The target is Immunity protein 63 domain-containing protein from Leptospira.

Target sequence: MKPNTIISQVKKKLQELNVSISISSNLEEEGLCVDKDFWGYYHFKYIERGKASTDRKTKDPNDIFYWLYQSATFENACKYELIHRIEKQDFRRILFEKQLSLLKSIGIEYYERRKKEISDTLVNYPYSDSV

Starting antibody Fv, numbered sequentially along each chain: VH: EVKLEESGGGLVQPGGSMKLSCAASGFLVGQFQMDWVRQSPEKGLEWVAEIRSFTRVIAIHYAESVKGRFTVSRDDSKSSVYLQMNSLRAEDTGIYYCSGILSSYWGQGTLVTVSA VL: QVVLTQSPGIMSASPGEKVTITCSASSSVSEIYWFQQKPGTSPKLWIYSTSNLVSGVPARFRGSGSGTSYSLTISRMEAEDAATYYCQQSSSSTRTFGGGTKLEIK

The two are predicted to dock like this:
């Protein structure tokens, strides 16, 4: 699947949810970028002033879909939590719940993948409410 | 409880170096955008640097006034963010804060004084 | 780079008075953030994305504006609102703060 097809589908789905994402279409635009190399690896990276900062690669286009959706929904959930924050409650409770709700609306596979990641995070960093 | 605690400030001569630390508790620093912001009576609040994460992709940006002299880094295992400051100038004097989670949490600040 | 100019630099207001603090940008920006800072404490994010009150901020606060002209308004000044207020903009790779407005209670 071509990177531009992935990006177009991701943008359309996120627009349906009123969730924004910053994507670069070339090296001159700042944002998230996806391209595909000769060996069939997708490269997920961030572009600033013509330079890629970090580069993750995969042969599975489903990883690219997930990384884009996870990134956009996480930022949206942070903003949501900020204006719904409950004093003395771990801020991650509202944040993670909101993100999972958005991902479930996008696709059950993304929801379950993120739910597992959150579960793993909470093993070592459990919720901690204040008094 | 989310807490950010800066350390490593002090007195340093012009041209010197200093490394600031920001220890975070209550969240994983690698999952959120973190910033360094400094404050002086002359300039008020001044953004210094940021480190962002986008699903393990990392972006780092600097204010023009510190670019080339300051380096931000992060150690997820220590839940910490660092600011390496080199070639320090008198105008770098101020209280240095770390902030995170869309600037909704701030540390107490650490004072950096650059004076001969 | 975008320069933010706050006006006034210092002002006083009596309890119950309406307060307006302005933030002017040297070029158009999409949104402004507001921070409150009291002496001896760290800044607090007060208003997110121009008009959204951060949780816990009293309803008497309001943020508004677009383009190059933004404002923070307190409908009825209270003693606890005495603080310095900073506006901030975020471009793609940089952030700038305004010079601050010190608000005092009469």
């Amino acid at each position: 699947m071509k990177p531009n097809t992935i990006i177009s589908q991701v943008k359309k789905k996120l627009q349906e949810l009123n969730v924004s994402i910053s994507i670069s279409s070339n090296l001159e635009e700042e944002g998230l970028c996806v391209d595909k190399d000769f060996w069939g690896y997708y490269h997920f990276k961030y572009i600033e002033r013509g330079k890629a900062s970090t580069d993750r690669k995969t042969k599975d286009p489903n990883d690219i879909f997930y990384w884009l959706y996870q990134s956009a929904t996480f930022e949206n959930a942070c903003k949501y939590e900020l204006i719904h924050r409950i004093e003395k409650q771990d801020f991650r409770r509202i944040l993670f719940e909101k993100q999972l709700s958005l991902l479930k609306s996008i696709g059950i596979e993304y929801y379950e993948r993120r739910k597992k990641e959150i579960s793993d995070t909470l093993v070592n960093y459990p919720y901690s409410d204040s008094v | 409880e989310v807490k950010l605690e800066e350390s490593g400030g002090g007195l340093v001569q012009p041209g010197g170096s200093m490394k600031l630390s920001c220890a975070a508790s209550g969240f994983l620093v690698g999952q959120f955008q973190m910033d360094w912001v400094r404050q002086s009576p002359e300039k008020g609040l001044e953004w210094v640097a940021e480190i962002r994460s986008f699903t393990r992709v990392i972006a780092i940006h600097y204010a023009e006034s510190v670019k080339g002299r300051f380096t931000v880094s992060r150690d997820d295992s220590k839940s910490s963010v660092y600011l390496q400051m080199n070639s320090l100038r008198a105008e770098d004097t101020g209280i240095y804060y770390c902030s995170g989670i869309l600037s909704s949490y701030w540390g107490q600040g650490t004072l950096v004084t650059v004076s001969a | 780079q975008v320069v933010l100019t706050q006006s006034p630099g210092i002002m006083s207001a009596s309890p119950g008075e309406k307060v307006t603090i302005t933030c002017s940008a040297s070029s158009s920006v999409s949104e402004i953030y507001w921070f409150q800072q009291k002496p001896g404490t760290s800044p607090k994010l007060w208003i997110y994305s121009t008009s959204n009150l951060v949780s816990g901020v009293p309803a008497r606060f309001r943020g508004s504006g677009s383009g190059t002209s933004y404002s923070l308004t307190i409908s009825r000044m209270e003693a606890e609102d005495a603080a310095t207020y900073y506006c901030q903009q975020s471009s793609s790779s940089t952030r700038t703060f305004g010079g601050g407005t010190k608000l005092e209670i009469k």

All structures and effects of sequence changes described here come from computed predictions, not measurements.

Heavy-chain Y105D, in CDR-H3, makes predicted binding about the same as for the starting design, our first reference. The tyrosine lies against target R85 and hydrogen-bonds to it, while the aspartate forms a salt bridge with the same arginine. One way of holding R85 seems about as good as the other, and Y105 stays.

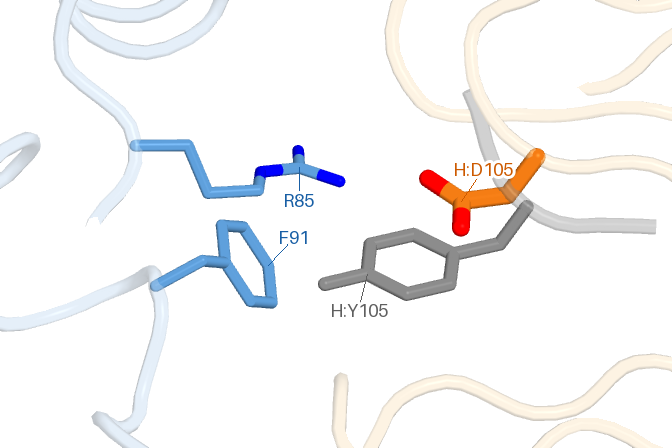
Heavy-chain Y105D beside target R85 and F91, with the old side chain in gray, the new one in orange and target residues in blue. The close-ups each come from a single predicted structure, whose polar contacts are dashed; the discussion ignores those that don't recur across predictions.

With heavy-chain F32W/V57Y/I101Q and light-chain S55R, the modelled hold on the target loosens drastically. In the reference, heavy-chain F32 sits among target F74, C78, F91 and L95, heavy-chain V57 rests on the target's strands, and heavy-chain I101 meets target F91. Light-chain S55 hydrogen-bonds to the target backbone. The mutant cannot be placed reliably, so its contacts are unknown. Crowding by three larger side chains is plausible, but no single change can be blamed.

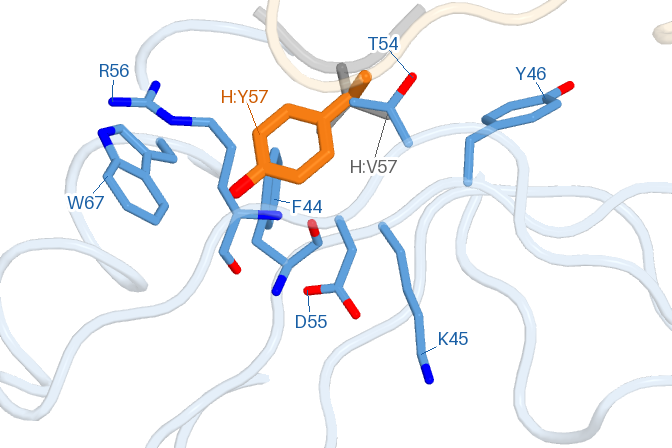
Heavy-chain V57Y laid onto the earlier design's pose, near target F44, K45, Y46, T54 and R56.

Following heavy-chain F54K/L102G, predicted binding is greatly reduced, again without a trustworthy pose. F54 in CDR-H2 normally covers target L32 and Y46, and L102 in CDR-H3 lies along target C78, K79 and L82. Putting a charge on one nonpolar patch and removing the side chain from another probably costs packing at both.

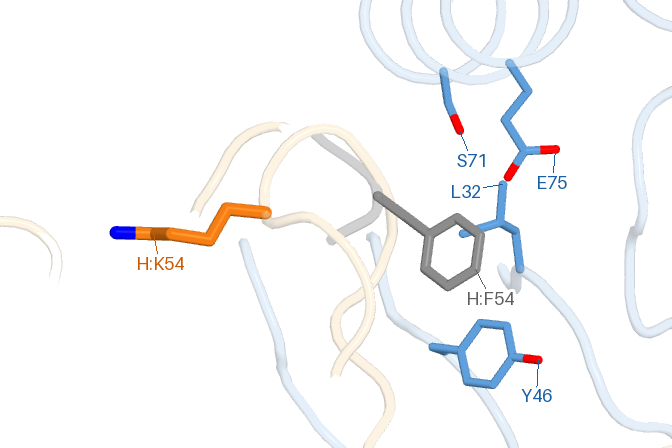
Heavy-chain F54K laid onto the earlier design's pose, with target L32, Y46, S71 and E75.

Heavy-chain I101L/L102V with light-chain L53V/S55T gives a binder predicted to be poorer than the reference. Heavy-chain L101 still reaches target F91, but the shorter V102 keeps only target L82, losing C78 and K79. In CDR-L2, position 53 remains marginal, and T55 hydrogen-bonds to the backbone of target L82 and I83, where serine bonded to L82 and R85. Thinner packing on this helix may explain the decline, though the changes are not separated.

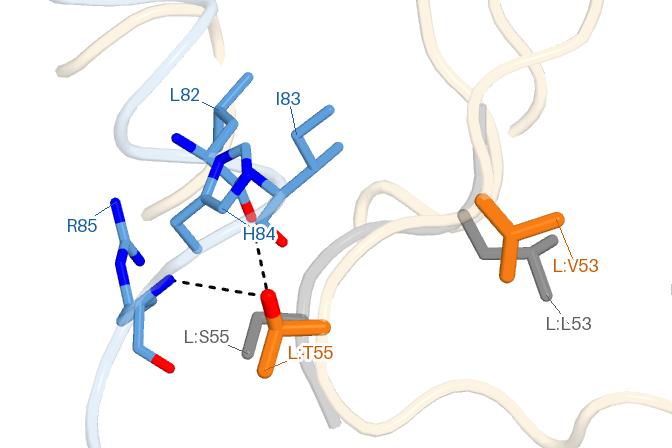
Light-chain S55T and L53V alongside target L82, I83, H84 and R85.

The heavy-chain F32R/R56V mutant is expected to bind far more weakly than the reference. R56V removes a positive charge close to the target's own R56, while F32R, in CDR-H1, puts one where a ring occupied the hydrophobic patch around target F74 and F91. Burying that arginine could be costly, but there is no dependable structure to check this against.

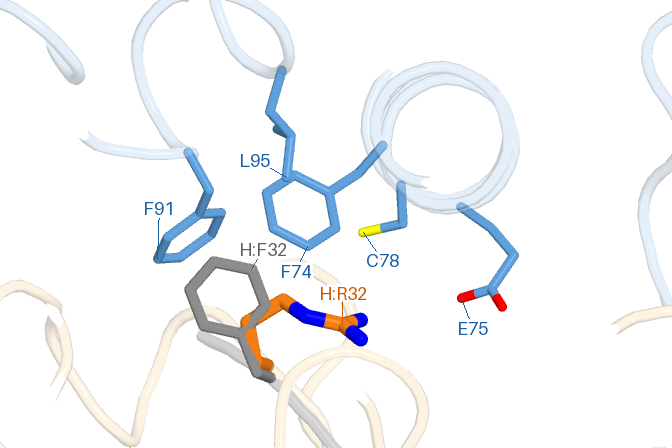
Heavy-chain F32R with target F74, E75, C78, F91 and L95.

Heavy-chain L28F/F32D/I101R/L102M makes computed binding weaker. F28 keeps leucine's contact with target Y125, but D32 only grazes target F91 and abandons the rest of that patch. R101 lies against target C78 and F91 and gains a salt bridge to E81, though it also approaches the like charge of target R85. M102 keeps target C78 and K79 but loses L82. The new polar contacts apparently fail to repay the lost packing, and the starting design remains the reference.

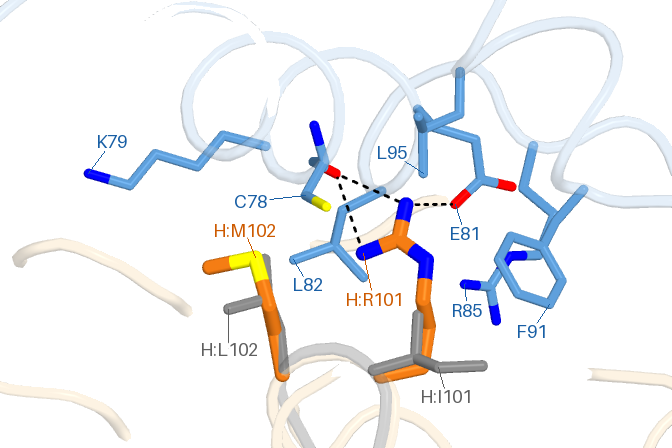
Heavy-chain I101R and L102M near target C78, K79, E81, L82, R85 and F91.

With heavy-chain G26E/F27V, in CDR-H1, the predicted hold is essentially unchanged. E26 touches target S128 and hydrogen-bonds through its backbone to target R92, which glycine hardly reached. V27 preserves the contact with target F91 and adds R92. A smaller hydrophobic residue seems adequate at 27 in this combination, but the pair is not adopted.

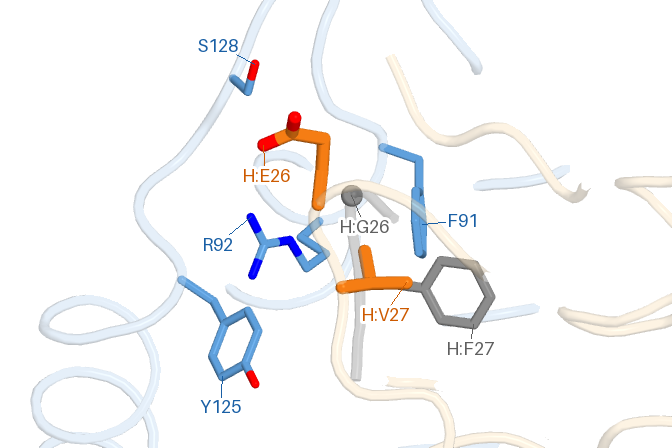
Heavy-chain G26E and F27V with target F91, R92, Y125 and S128.

After heavy-chain F27S/L28Y and light-chain N52Q/S92N, modelled binding is more or less unaltered. Heavy-chain S27 gives up most of the contact with target F91, while Y28 rests on target Y125 as leucine did. Light-chain position 52 only skims target I83 either way, and light-chain N92 largely leaves target E30. These contacts look peripheral, and the reference stands.

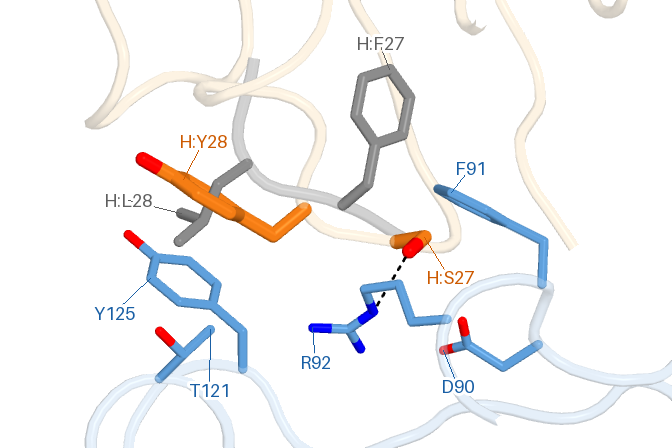
Heavy-chain L28Y and F27S near target F91, R92, T121 and Y125.

Heavy-chain F27E/F54Y is predicted to be a better binder than the reference, and takes its place. E27 leaves target F91 for R92, T121 and Y125, forming a salt bridge with the arginine. Y54 keeps the ring on target L32 and Y46, with no evident hydrogen bond from its new hydroxyl. Nearby, heavy-chain Q31 gains target Q70 and F74, while heavy-chain L28 and H61 lose target Y125 and E48, respectively. This mutant alone cannot say which change helps.

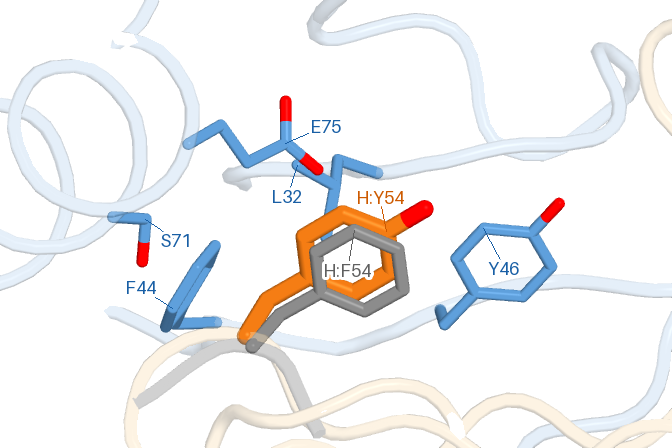
Heavy-chain F54Y among target L32, F44, Y46, S71 and E75.

The heavy-chain T55S mutant is expected to bind more strongly than the reference, and is carried forward. Both CDR-H2 residues rest on target W67 and hydrogen-bond with target R56, W67 and S71. Serine adds a bond to target Q70, and its bond to S71 now goes to the backbone. Dropping threonine's methyl group may let the hydroxyl settle more comfortably into a tight polar site.

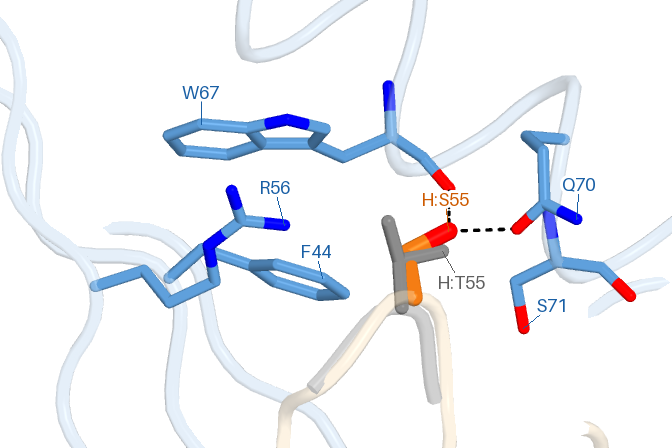
Heavy-chain T55S with target F44, R56, W67, Q70 and S71.

Heavy-chain E27F, a return to the starting residue, makes no appreciable difference to predicted binding. In the current reference, E27 contacts target T121 and Y125 and no longer shows the salt bridge. Phenylalanine goes back to target F91, and heavy-chain Q31 picks up a hydrogen bond to target T121. E27 is retained, but the tie suggests that the earlier gain owed more to heavy-chain F54Y.

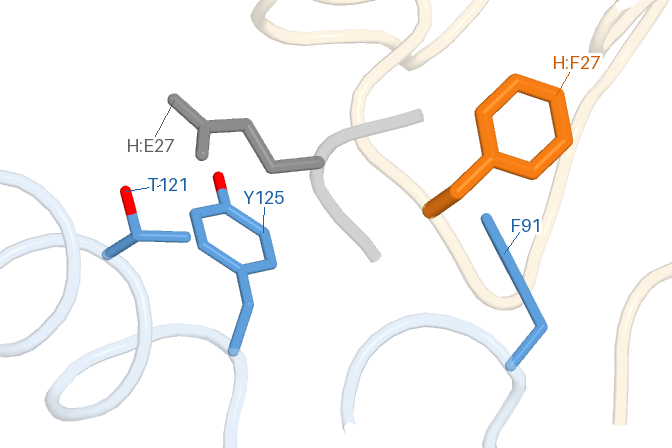
Heavy-chain E27F with target F91, T121 and Y125.

With heavy-chain S55R, the computed hold on the target loosens sharply. Serine fits against target W67 amid several hydrogen bonds, whereas the arginine mutant yields no reliable pose. Given that even threonine does less well than serine, the likeliest reading is that the site has no room for a long, charged side chain.

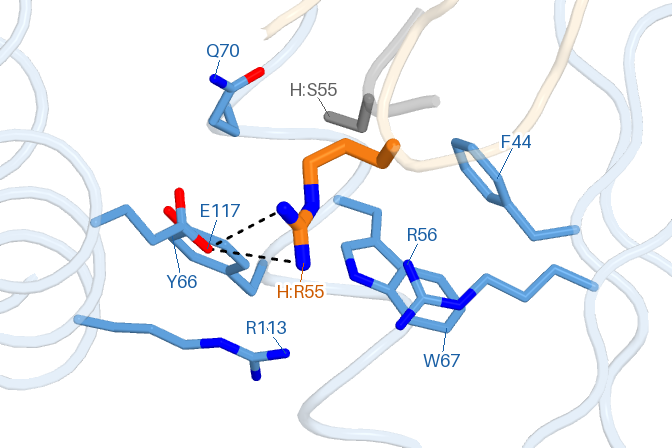
Heavy-chain S55R near target F44, R56, Y66, W67, Q70, R113 and E117.

Following heavy-chain R56V/V57W, predicted binding falls far below that of the reference. V56 trades target R56 for F44 and W67, and the bulky W57 reaches target L32 and hydrogen-bonds to S71. The neighbours appear to pay for this: heavy-chain Y54 leaves target L32 and Y46 for F74, and heavy-chain S55 loses its backbone bond to target R56. Tryptophan seems to take the tyrosine's place, upsetting a loop that already fitted.

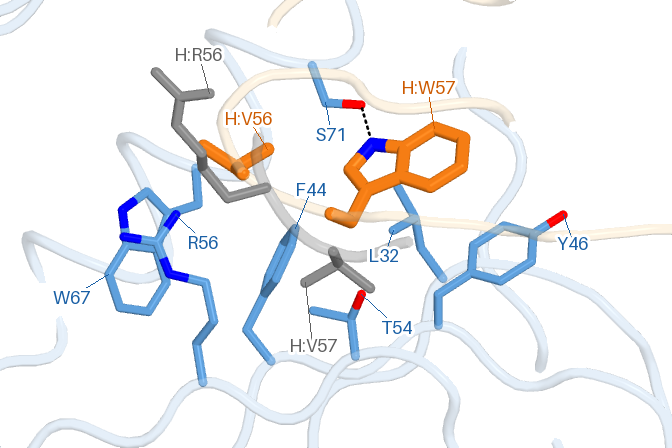
Heavy-chain V57W and R56V with target L32, F44, Y46, R56, W67 and S71.

Heavy-chain R56G is predicted to be on par with the reference. The arginine leans on target R56, and glycine makes almost no contact. Lost packing may be offset by relief from pairing two positive charges, or the side chain may simply matter little. The change is not kept, but it hints that losing this arginine was not the main problem in either mutant containing R56V.

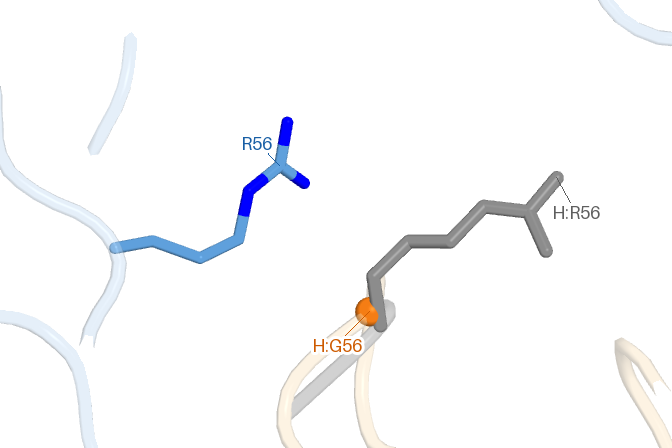
Heavy-chain R56G next to target R56.

The mutant combining heavy-chain G26N/E27Y/Y54N with light-chain S55G is expected to bind much more weakly than the reference. Heavy-chain N26 makes a backbone bond to target R92 and Y27 finds target F91, but N54 loses target L32 and Y46 and has no stable partner. Its neighbour, heavy-chain S55, lets go of target W67 and S71. Light-chain G55 gives up target I83 and R85 for a backbone bond to L82. Loss of the ring at heavy-chain 54 is a reasonable suspect, though it is not isolated here.

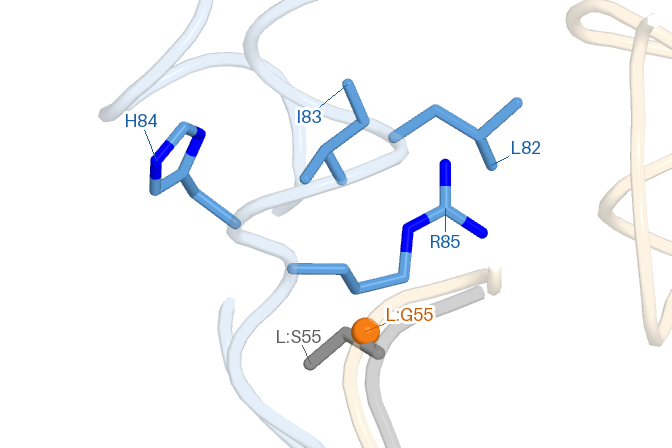
Light-chain S55G beside target L82, I83, H84 and R85.

Heavy-chain E27F/Q31D with light-chain S92L/S93T makes predicted binding stronger, and all four changes are kept. Heavy-chain F27 returns to target F91, while D31 loses glutamine's hydrogen bond to target R114 and most of its contact with F74. In CDR-L3, L92 brushes target S22, E30, G31 and Y46, where serine had no lasting contact, and T93 settles more closely on target E30. Heavy-chain L28, Y54 and S55 also gain packing on target T121, S71 and F44, respectively. Since E27F alone was neutral, the gain probably involves the other changes, but the contacts do not single one out.

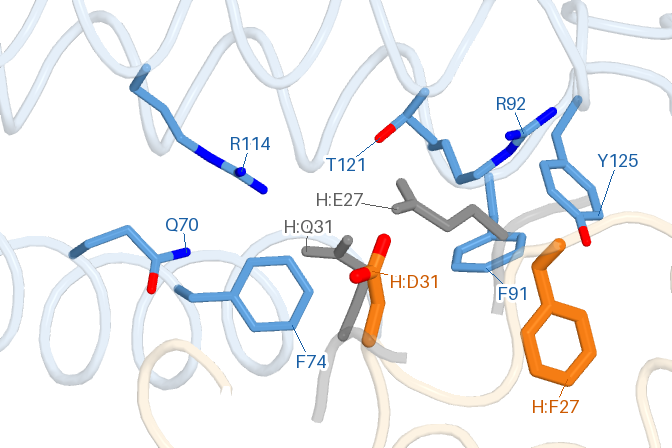
Heavy-chain E27F and Q31D with target F74, F91, R114, T121 and Y125.

That mutant is the best design overall, and is predicted to bind far better than the start, with a confidently modelled interface. It carries heavy-chain Q31D/F54Y/T55S and light-chain S92L/S93T, with heavy-chain position 27 back at phenylalanine.

Final sequence: VH: EVKLEESGGGLVQPGGSMKLSCAASGFLVGDFQMDWVRQSPEKGLEWVAEIRSYSRVIAIHYAESVKGRFTVSRDDSKSSVYLQMNSLRAEDTGIYYCSGILSSYWGQGTLVTVSA VL: QVVLTQSPGIMSASPGEKVTITCSASSSVSEIYWFQQKPGTSPKLWIYSTSNLVSGVPARFRGSGSGTSYSLTISRMEAEDAATYYCQQSSLTTRTFGGGTKLEIK

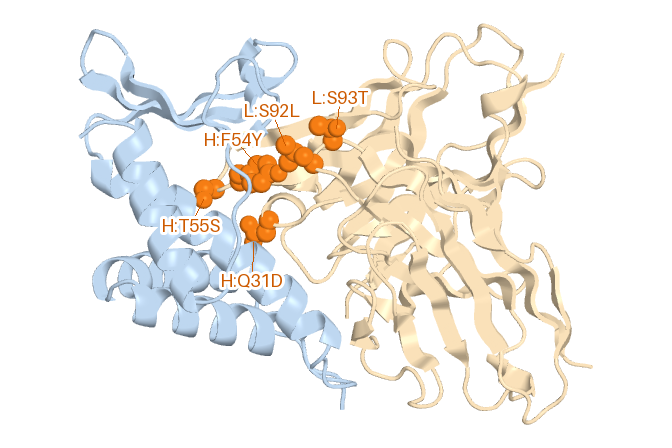
The final complex, with the target in pale blue, the binder in pale orange and side chains that differ from the start as orange spheres.

Against this target, the predictions favor a closely fitted CDR-H2. That means an aromatic ring at heavy-chain 54, probably best as tyrosine, over target L32 and Y46, and a small hydroxyl at heavy-chain 55 beside target W67, Q70 and S71. Serine there is the only improvement traced to a single change. A compact valine at heavy-chain 57 suits the target's strands, where heavy-chain I58 adds backbone hydrogen bonds.

On the target's helices, they favor keeping hydrophobic cover: heavy-chain F32 in the patch of target F74, C78, F91 and L95, heavy-chain I101 on target F91, and heavy-chain L102 along target C78, K79 and L82. Light-chain S55 also seems worth keeping beside target R85. Every mutant altering these four positions fares worse, though always with several changes at once. There is more freedom at heavy-chain 26, 27, 28 and 56, and heavy-chain 105 can meet target R85 with either tyrosine or aspartate. Light-chain L92 and T93, near target E30, and heavy-chain D31 are supported only as a group.

The predictions argue against charge at heavy-chain 32, loss of the ring at 54, bulk at 55 or 57, and a shortened side chain at 102. They also warn against adding contacts at the cost of displacing a neighbour that already fits.